# Substitutions in an antibody Fv against NspV

The target is the type II restriction enzyme NspV from Nostoc sp.

Target sequence: TILTIEALRTEAAIFSAAESIHPEPLLYGVTDGKAVGTYIEQKFRLYLKEHYEFVQGNSASGIDFPGLLVDVKVTSIRQPQSSCPFKSARQKIFGLGYSLLIFVYDKIDNSTNRTATLNILHTIYVSAERTADFQMTRGIRNILANEGNKDDLIAFMSDRNLPVDEIEAGNVADEILRNPPMQGFLTISNALQWRLQYGRVIERAGQEDGILTVYRNNP

Starting Fv, numbered sequentially along each chain: VH: QVQLVESGGGVVQPGRSLRLSCTASGFTFSDYFMHWVRQAPAKGLEWVAVIWYDGSNKYYADSVKGRFTFSRDNSQDTLYLQLNSLRPEDTAVYYCARHPLYSGSKYGAFDIWGQGTMVTVSS VL: AIRMTQSPSSFSASTGDRVTITCRASQDISSYVAWYQQKSGKAPKFLIYAASTLQSGVPSRFSGSGSGTDFTLTINSLQSEDFATYYCQQYYSTPYTFGQGTRVEIT

A model of the two together, with the target as the first chain:
């Protein structure tokens, strides 16, 4: 069966429920969030592979489902963030260029039984156009609503330290005027690479177009 | 086609070392956790060790911890078990075993086993 | 570590018999039990996982049941190829552990 985004979301919900209740003895004592994330991403991909056909990405730096333009992120509820490679400053305005499927876990070790569980608290699908930075898109949309011009947009991008030169800033401003961005809901900070923070999408899932609740554990 | 083949067993004196190998074919090796399980003559099965699909983490049974080292080379689809400071009680057939795919993972059950390689520690 | 205790240690049976093997865990392991068949000189063969689910290709005369601490493997009409040693295995926590085995022998 060819994997679709609708099937991906349905299967992610089933996977999240199952993952939340069975033991993960191979995760006992593992404190590295990258290792936990990679483990669950691997399990989910293999879960899908038994019944679905899809182009596979690599887990190190590419997106996980390149044929669907979806990347999987697995993050702790305690600090729900991850990183991705910088491609362009435009991503803070127009989105990452792909959708996100985010598993948000709370890992519980049981030292008596020497096992662990990954309690999946939220699974969220964020459409590509919603993956832009919240503050950047809010400011830009406000400028446009007040009939601001190209210079106003360039000044705003400069004030917010968007990493672009003068030529790129002008090109981005022209693009904004031609094709105004949607409100983004990530927090994206510039470190060695993009740092994506998911607190807002966790809060707003199911309340915004393009930010879908795939699964929620109701304790 | 899905196959695991162990090698490197033999007869050695106590205190010596051996290196066992397990070559995989017919599946995407780097997608799987792999295990060693041993069986002493006329005895039951004993789990020995597990290695993560990328080699990053390893767990050992207490009976071998500190003496055995598990590794994998995903470019050669091969597992290695270094057996150091061998004791007579390490005498067993050593099997490599595959940790199944998630839907068939059966949450840690072993769906594919090699035929085993015999290690005899005596004298 | 979780101890798995099988009974009986051995069992004599004839073709057509219903055979029942039990396995008890030293603690609650939910349903995280697998069963294996091993013939003399051969590697174990995977039969059942999650206490009761048959692996693809396993004859329907094999069944498993149980949850918590007590588990059962049943062969509903023993065939000549079923004379072997059977092992239960828990995969609830590391170290993974096996029962000591049950030998099913021809009468």
């Amino acid at each position: 069966t060819i994997l679709t985004i609708e099937a991906l979301r349905t299967e992610a919900a089933i996977f999240s429920a199952a993952e939340s209740i069975h033991p993960e003895p191979l995760l006992y004592g593992v404190t590295d969030g990258k290792a936990v994330g990679t483990y669950i991403e691997q399990k989910f991909r293999l879960y899908l592979k038994e019944h679905y056909e899809f182009v596979q990405g690599n887990s190190a730096s590419g997106i996980d489902f390149p044929g669907l333009l979806v990347d999987v992120k697995v993050t702790s509820i305690r600090q729900p963030q991850s990183s991705c490679p910088f491609k362009s400053a435009r991503q803070k305005i127009f989105g990452l260029g792909y959708s996100l499927l985010i598993f948000v876990y709370d890992k519980i070790d049981n030292s008596t039984n020497r096992t662990a569980t990954l309690n999946i608290l939220h699974t969220i699908y964020v459409s590509a156009e919603r993956t832009a930075d919240f503050q950047m898109t809010r400011g830009i949309r406000n400028i446009l609503a007040n009939e601001g011009n190209k210079d106003d947009l360039i000044a705003f991008m400069s004030d917010r330290n968007l990493p672009v030169d003068e030529i790129e800033a002008g090109n981005v401003a022209d693009e904004i005027l031609r094709n105004p961005p949607m409100q983004g809901f990530l927090t994206i900070s510039n470190a060695l690479q993009w740092r994506l923070q998911y607190g807002r999408v966790i809060e707003r899932a199911g309340q915004e177009d393009g930010i879908l609740t795939v699964y929620r554990n109701n304790p | 086609q899905v196959q695991l083949v162990e090698s490197g067993g033999g007869v050695v004196q106590p205190g010596r070392s051996l290196r066992l190998s397990c070559t995989a074919s017919g599946f995407t090796f780097s997608d799987y956790f792999m295990h060693w399980v041993r069986q002493a003559p006329a005895k039951g099965l004993e789990w020995v060790a597990v290695i993560w699909y990328d080699g990053s983490n390893k767990y050992y049974a207490d009976s071998v911890k500190g003496r055995f080292t598990f590794s994998r080379d995903n470019s050669q689809d091969t597992l290695y078990l270094q057996l150091n400071s061998l004791r007579p009680e390490d005498t067993a057939v050593y099997y490599c075993a595959r940790h199944p795919l998630y839907s068939g993972s059966k949450y840690g059950a072993f769906d594919i086993w090699g035929q085993g390689t015999m290690v005899t520690v005596s004298s | 570590a979780i101890r798995m205790t099988q009974s009986p240690s051995s069992f004599s049976a004839s073709t057509g018999d219903r055979v029942t093997i039990t396995c008890r865990a030293s603690q609650d392991i939910s349903s995280y039990v697998a069963w294996y068949q091993q013939k003399s000189g051969k590697a174990p063969k995977f039969l059942i996982y999650a206490a009761s689910t048959l692996q693809s290709g396993v004859p329907s005369r094999f069944s498993g049941s149980g949850s918590g601490t007590d588990f059962t493997l049943t062969i509903n009409s023993l065939q000549s190829e079923d004379f072997a040693t059977y092992y239960c295995q828990q995969y609830y926590s590391t170290p993974y552990t096996f029962g000591q085995g049950t030998r099913v022998e021809i009468t």

All structures and binding changes here are predictions of a computational model, not experimental observations.

## Design 1: VH F33A + VL Y96W

Q: VH F33 rests against target L26 and Y39, and VL Y96 against target P25. Would VH F33A + VL Y96W tighten or loosen the grip?

A: Neither, likely: predicted binding is about the same, so the starting Fv remains the working design. Alanine only grazes target L26, while the new tryptophan covers P25 and L26, and VH W52 gains contact with target L26 and V30. These gains may offset the missing ring.

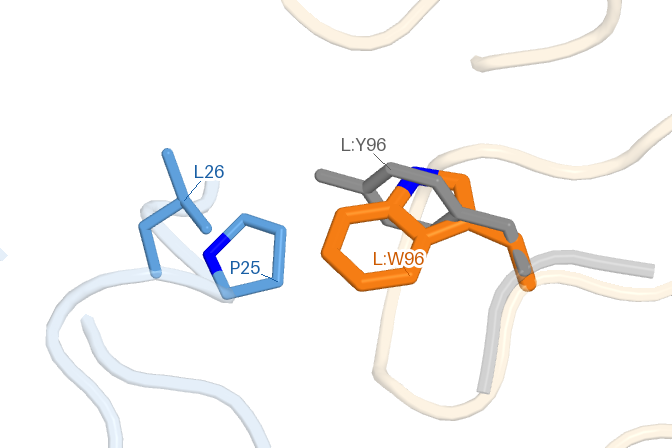
VL Y96W beside target P25 and L26, with the old side chain gray, the new one orange and target residues blue. Dashes in these pictures mark polar contacts in a single prediction; the discussion ignores those that don't recur across predictions.

## Design 2: VH F33Y + VH W52S

Q: VH F33 meets target L26 and Y39, while VH W52 lies against target L27, A35 and Y39. Is VH F33Y + VH W52S harmful or helpful?

A: Very harmful, by prediction, and the pair is dropped. The complex cannot be modelled reliably, leaving no contacts to interpret. Losing the large tryptophan is a plausible cause, but the added hydroxyl could also contribute.

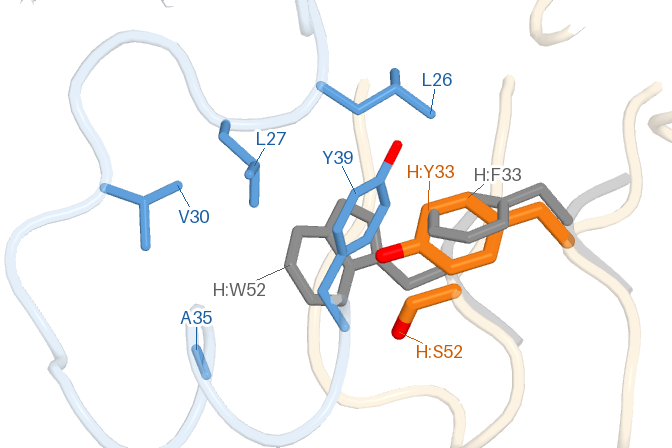
VH F33Y + VH W52S with target L26, L27, V30, A35 and Y39.

## Design 3: VH F33W

Q: VH F33W alone enlarges the ring touching target L26 and Y39. How would you characterise its effect?

A: Unfavourable: predicted binding suffers, so phenylalanine stays. Tryptophan keeps those contacts and adds target Q42, but VH D31 loses its salt bridge to target R45. The extra bulk may disturb neighbouring interactions.

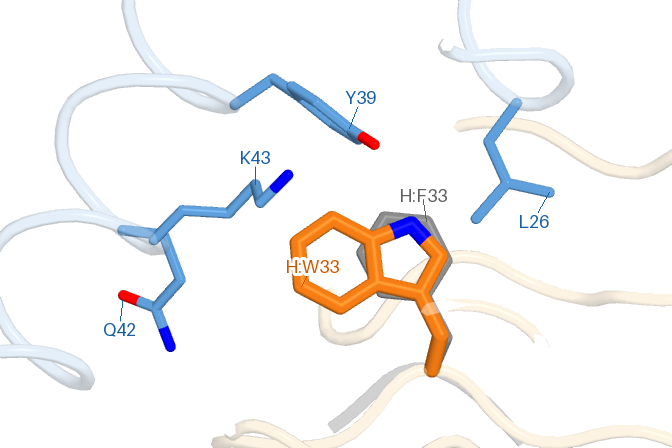
VH F33W with target L26, Y39, Q42 and K43.

## Design 4: VH F33A + VH Y59W

Q: VH F33 touches target L26 and Y39, and VH Y59 hydrogen-bonds to the backbone of that leucine. Your verdict on VH F33A + VH Y59W: tighter, looser or the same?

A: Looser, in the model, and neither is kept. Alanine hardly reaches target L26, while tryptophan leans on L26 and V30 without the hydrogen bond. The new nonpolar contact apparently cannot repay the combined losses.

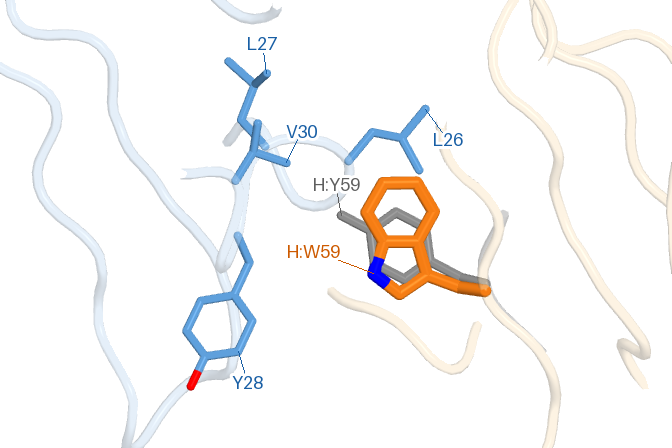
VH Y59W with target L26, L27, Y28 and V30.

## Design 5: VH N57I

Q: VH N57, in CDR-H2, has no lasting contact with the target. What is the effect of VH N57I?

A: Positive, though the predicted gain is slight, and this becomes the working design. Isoleucine reaches target V30, and VH Y107 gains contact with target P25. A nonpolar side chain probably suits the valine better than an amide does.

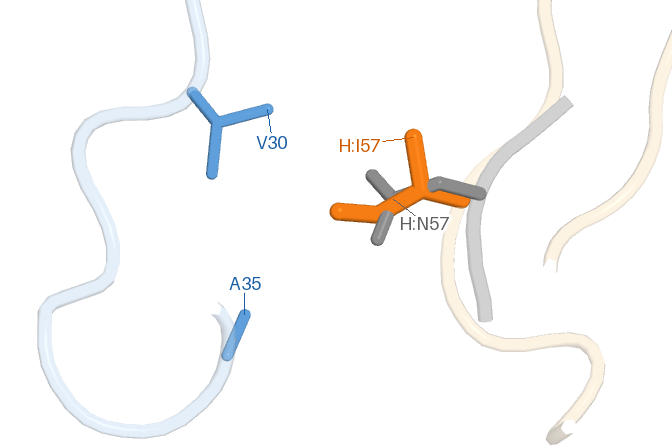
VH N57I with target V30 and A35.

## Design 6: VH S30D + VH F33A + VH I57N

Q: VH S30 brushes target Q42, VH F33 meets target L26 and Y39, and VH I57 covers target V30. Would VH S30D + VH F33A + VH I57N tighten or loosen the grip?

A: Loosen it greatly, the model predicts, and none is kept. The aspartate's backbone hydrogen-bonds to target Q42, but alanine and asparagine only skim L26 and V30. Lost nonpolar contact probably hurts, and the new charge may add to the cost.

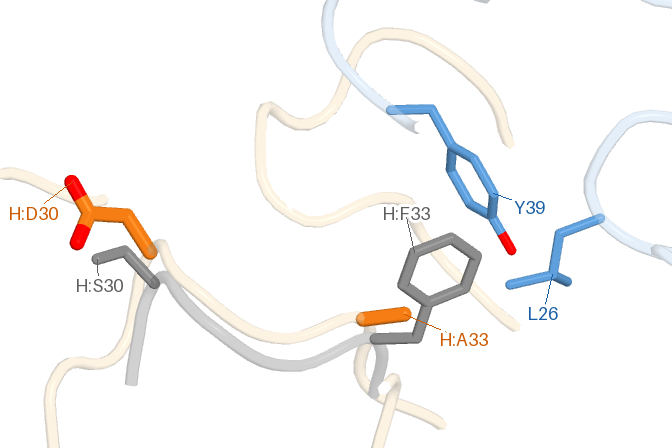
VH F33A + VH S30D with target L26 and Y39.

## Design 7: VH F33A + VH I57N + VH S105Y

Q: VH F33 and VH I57 together cover target L26, Y39 and V30, whereas VH S105, in CDR-H3, has no regular partner. Is VH F33A + VH I57N + VH S105Y harmful or helpful?

A: Harmful to predicted binding, so the working design stands. Tyrosine finds no partner either, the other two positions make only glancing contact, and VL Y92 loses its hydrogen bond to target N113. The added ring seems to offer little compensation.

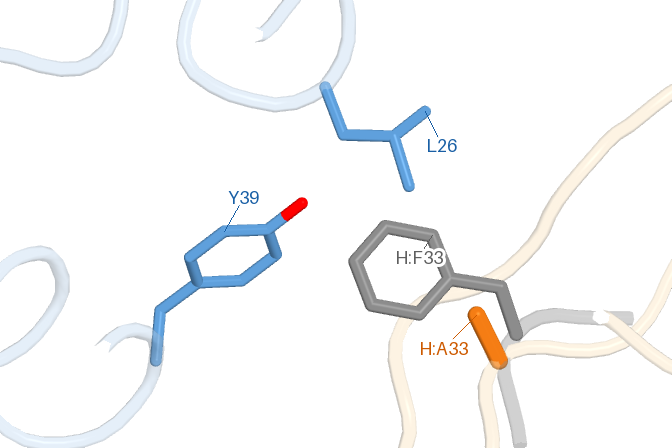
VH F33A with target L26 and Y39.

## Design 8: VH F33A + VH I57N + VH Y107F

Q: VH Y107 hydrogen-bonds to target E24 and Y39 and lies against P25 and L26. How would you characterise VH Y107F combined with the same VH F33A + VH I57N pair?

A: Unfavourable: computed binding suffers, and the set is discarded. Lacking the hydroxyl, phenylalanine loses those bonds and meets target H22 instead. Alanine and asparagine again contribute little contact, so the cost may be shared.

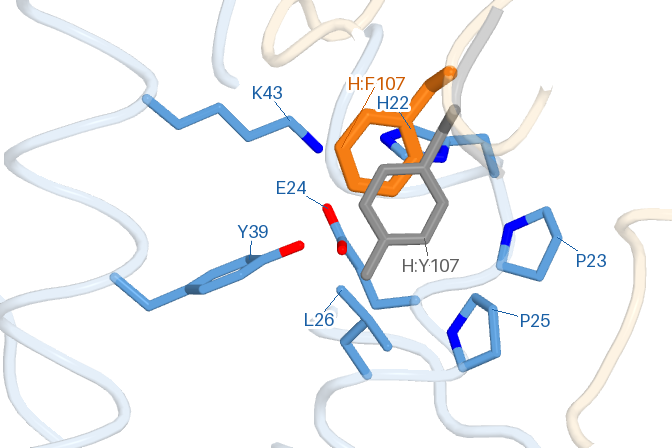
VH Y107F with target H22, E24, P25, L26 and Y39.

## Design 9: VL S30R + VL Y91W + VL Y96F

Q: VL S30 makes no consistent contact, VL Y91 grazes target P25, and VL Y96 rests on that proline. Your verdict on VL S30R + VL Y91W + VL Y96F: tighter, looser or the same?

A: Slightly tighter, by prediction, and all three enter the working design. Arginine hydrogen-bonds to the backbone of target I21, phenylalanine covers P25 and L26, and tryptophan still only grazes P25. VL Y92 loses its bond to target N113. Arginine's reach and phenylalanine's nonpolar ring could both help, but neither is tested alone.

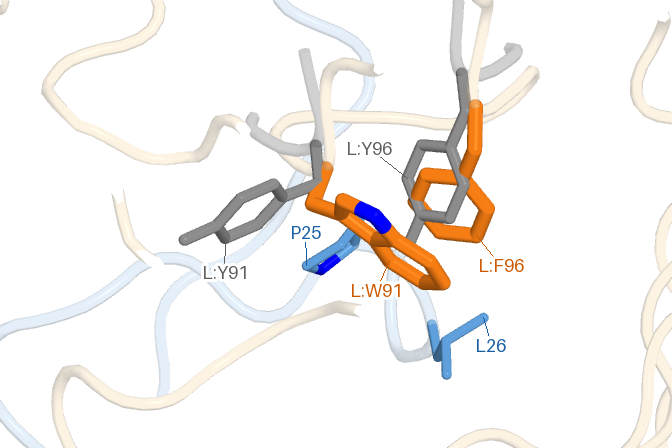
VL Y96F + VL Y91W with target P25 and L26.

## Design 10: VL T94V

Q: The backbone of VL T94, in CDR-L3, hydrogen-bonds to target R114. What is the effect of VL T94V?

A: Neutral, in the model, so the working design is unchanged. Valine settles against target P25, but the bond to R114 goes, as do those from VL Q27 and VL S93 to target N113. Nonpolar gains and polar losses appear to cancel.

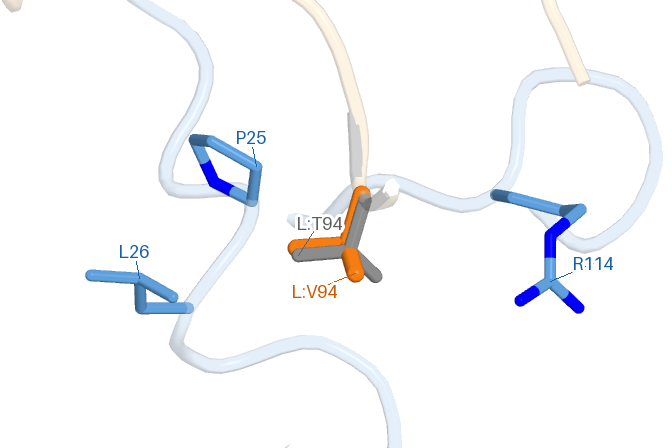
VL T94V with target P25, L26 and R114.

## Design 11: VH S105P + VL T94V

Q: VH S105 lacks a stable contact, and VL T94 has its backbone bond to target R114. Would VH S105P + VL T94V tighten or loosen the grip?

A: Neither, likely: computed binding hardly moves, and the pair is set aside. Proline just brushes target H22, and valine P25 and L26, perhaps too lightly to matter.

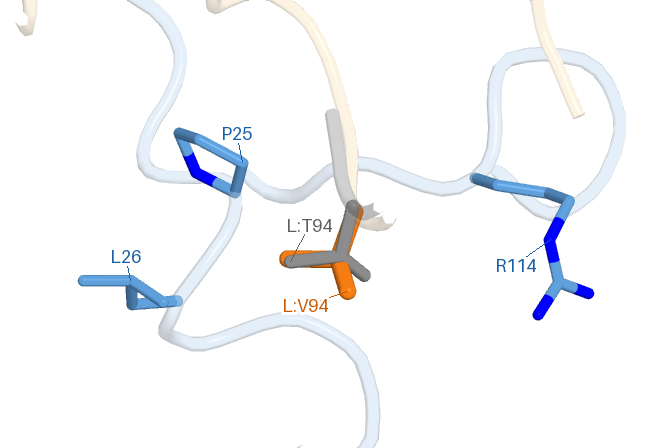
VL T94V with target P25, L26 and R114.

## Design 12: VH H99Y + VH S103M + VL W91Y

Q: VH H99 skims target L26, VH S103 holds nothing steadily, and VL W91 grazes target P25. Is VH H99Y + VH S103M + VL W91Y harmful or helpful?

A: Neither; the prediction is roughly neutral, and the working design stands. VH Y99 presses against target L26, while VH M103 and VL Y91 only brush target E50 and P25, respectively. Hydrogen bonds lost from VH W52 to target L26 and from VL Y92 to target T115 may cancel any gain.

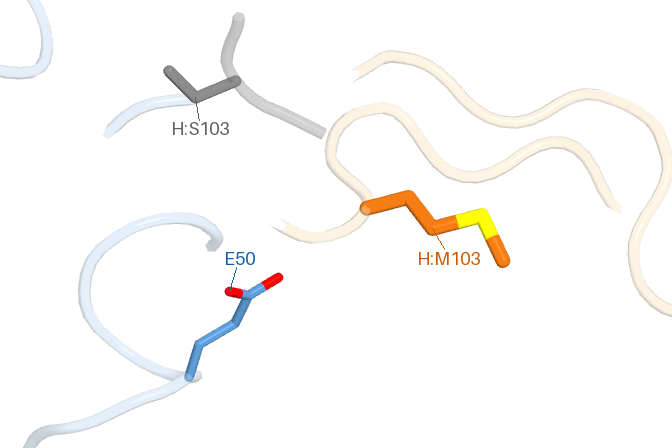
VH S103M with target E50, the old binder overlaid on the new pose.

## Design 13: VH S103M + VL T94V

Q: VH S103 has no regular partner, and the VL T94 backbone bonds to target R114. How would you characterise VH S103M + VL T94V?

A: Favourable: predicted binding improves, and both join the working design. Methionine nestles against target F15, A18, E19 and Y47, while valine lightly touches P25, L26 and R114. Since valine alone is neutral, the gain probably comes from the flexible methionine fitting this largely nonpolar helical patch. It misses that patch in design 12, so its value seems to depend on the accompanying residues.

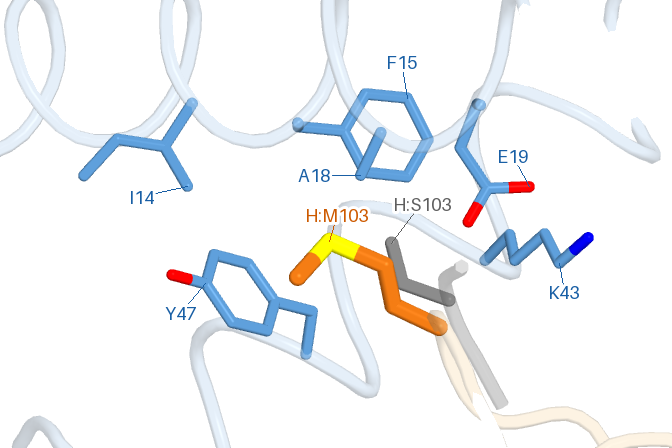
VH S103M with target F15, A18, E19 and Y47.

## Design 14: VH H99R + VL W91Y + VL V94T

Q: VH H99 skims target L26, VL W91 grazes target P25, and VL V94 brushes both and target R114. Your verdict on VH H99R + VL W91Y + VL V94T: tighter, looser or the same?

A: Much looser, by prediction, and none is kept. Arginine forms a salt bridge with target E24, but VL Y92 loses target T115 and VL F96 loses target L26. Both restored VL residues are tolerated earlier, which casts suspicion on the long, charged arginine, although its effect is not isolated.

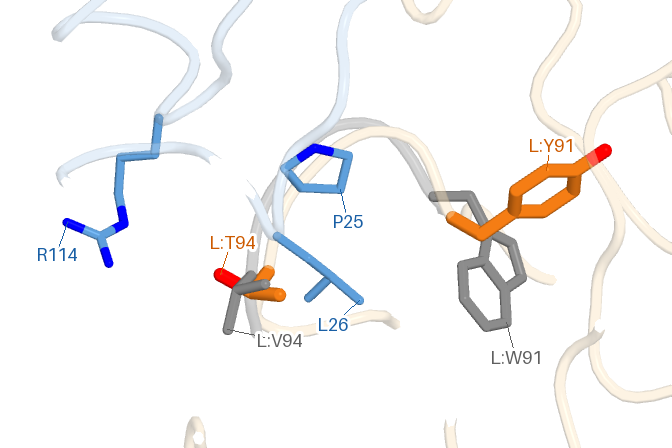
VL V94T + VL W91Y with target P25, L26 and R114.

## The final design

Design 13 is the best overall and is predicted to bind far better than the starting Fv. It carries VH N57I + VH S103M + VL S30R + VL Y91W + VL T94V + VL Y96F.

Final sequence: VH: QVQLVESGGGVVQPGRSLRLSCTASGFTFSDYFMHWVRQAPAKGLEWVAVIWYDGSIKYYADSVKGRFTFSRDNSQDTLYLQLNSLRPEDTAVYYCARHPLYMGSKYGAFDIWGQGTMVTVSS VL: AIRMTQSPSSFSASTGDRVTITCRASQDIRSYVAWYQQKSGKAPKFLIYAASTLQSGVPSRFSGSGSGTDFTLTINSLQSEDFATYYCQQWYSVPFTFGQGTRVEIT

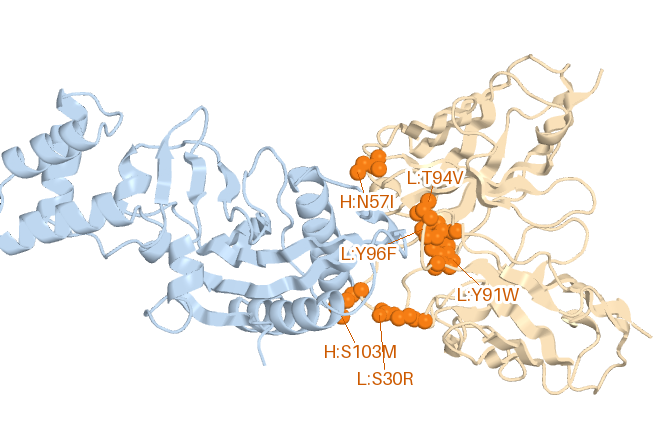
The whole final complex, with the target pale blue, the binder pale orange and side chains that differ from the start as orange spheres.

## What NspV wants from a binder

The predictions favour an aromatic core, with VH F33, W52, Y53 and Y59 covering target L26, L27, A35, T38 and Y39. Around it they favour nonpolar side chains: VH I57 at target V30, VH L101 along the target helix from Y39 to L46, VH M103 at target F15 and Y47, and VL F96 at target P25 and L26.

Polar partners complete the modelled interface. Acidic VH D31 pairs with target R45 and K49, VL R30 reaches the backbone of target I21, and VL Y92 hydrogen-bonds to target N113 and T115.

The predictions disfavour enlarging VH F33 to tryptophan, and designs with alanine there at best break even. They also caution against combinations that remove VH W52, the hydroxyl of VH Y59 or VH Y107, or that add charge at VH positions 30 or 99, though none of these substitutions is tested alone. A new contact seems worthwhile only when it outweighs those it displaces.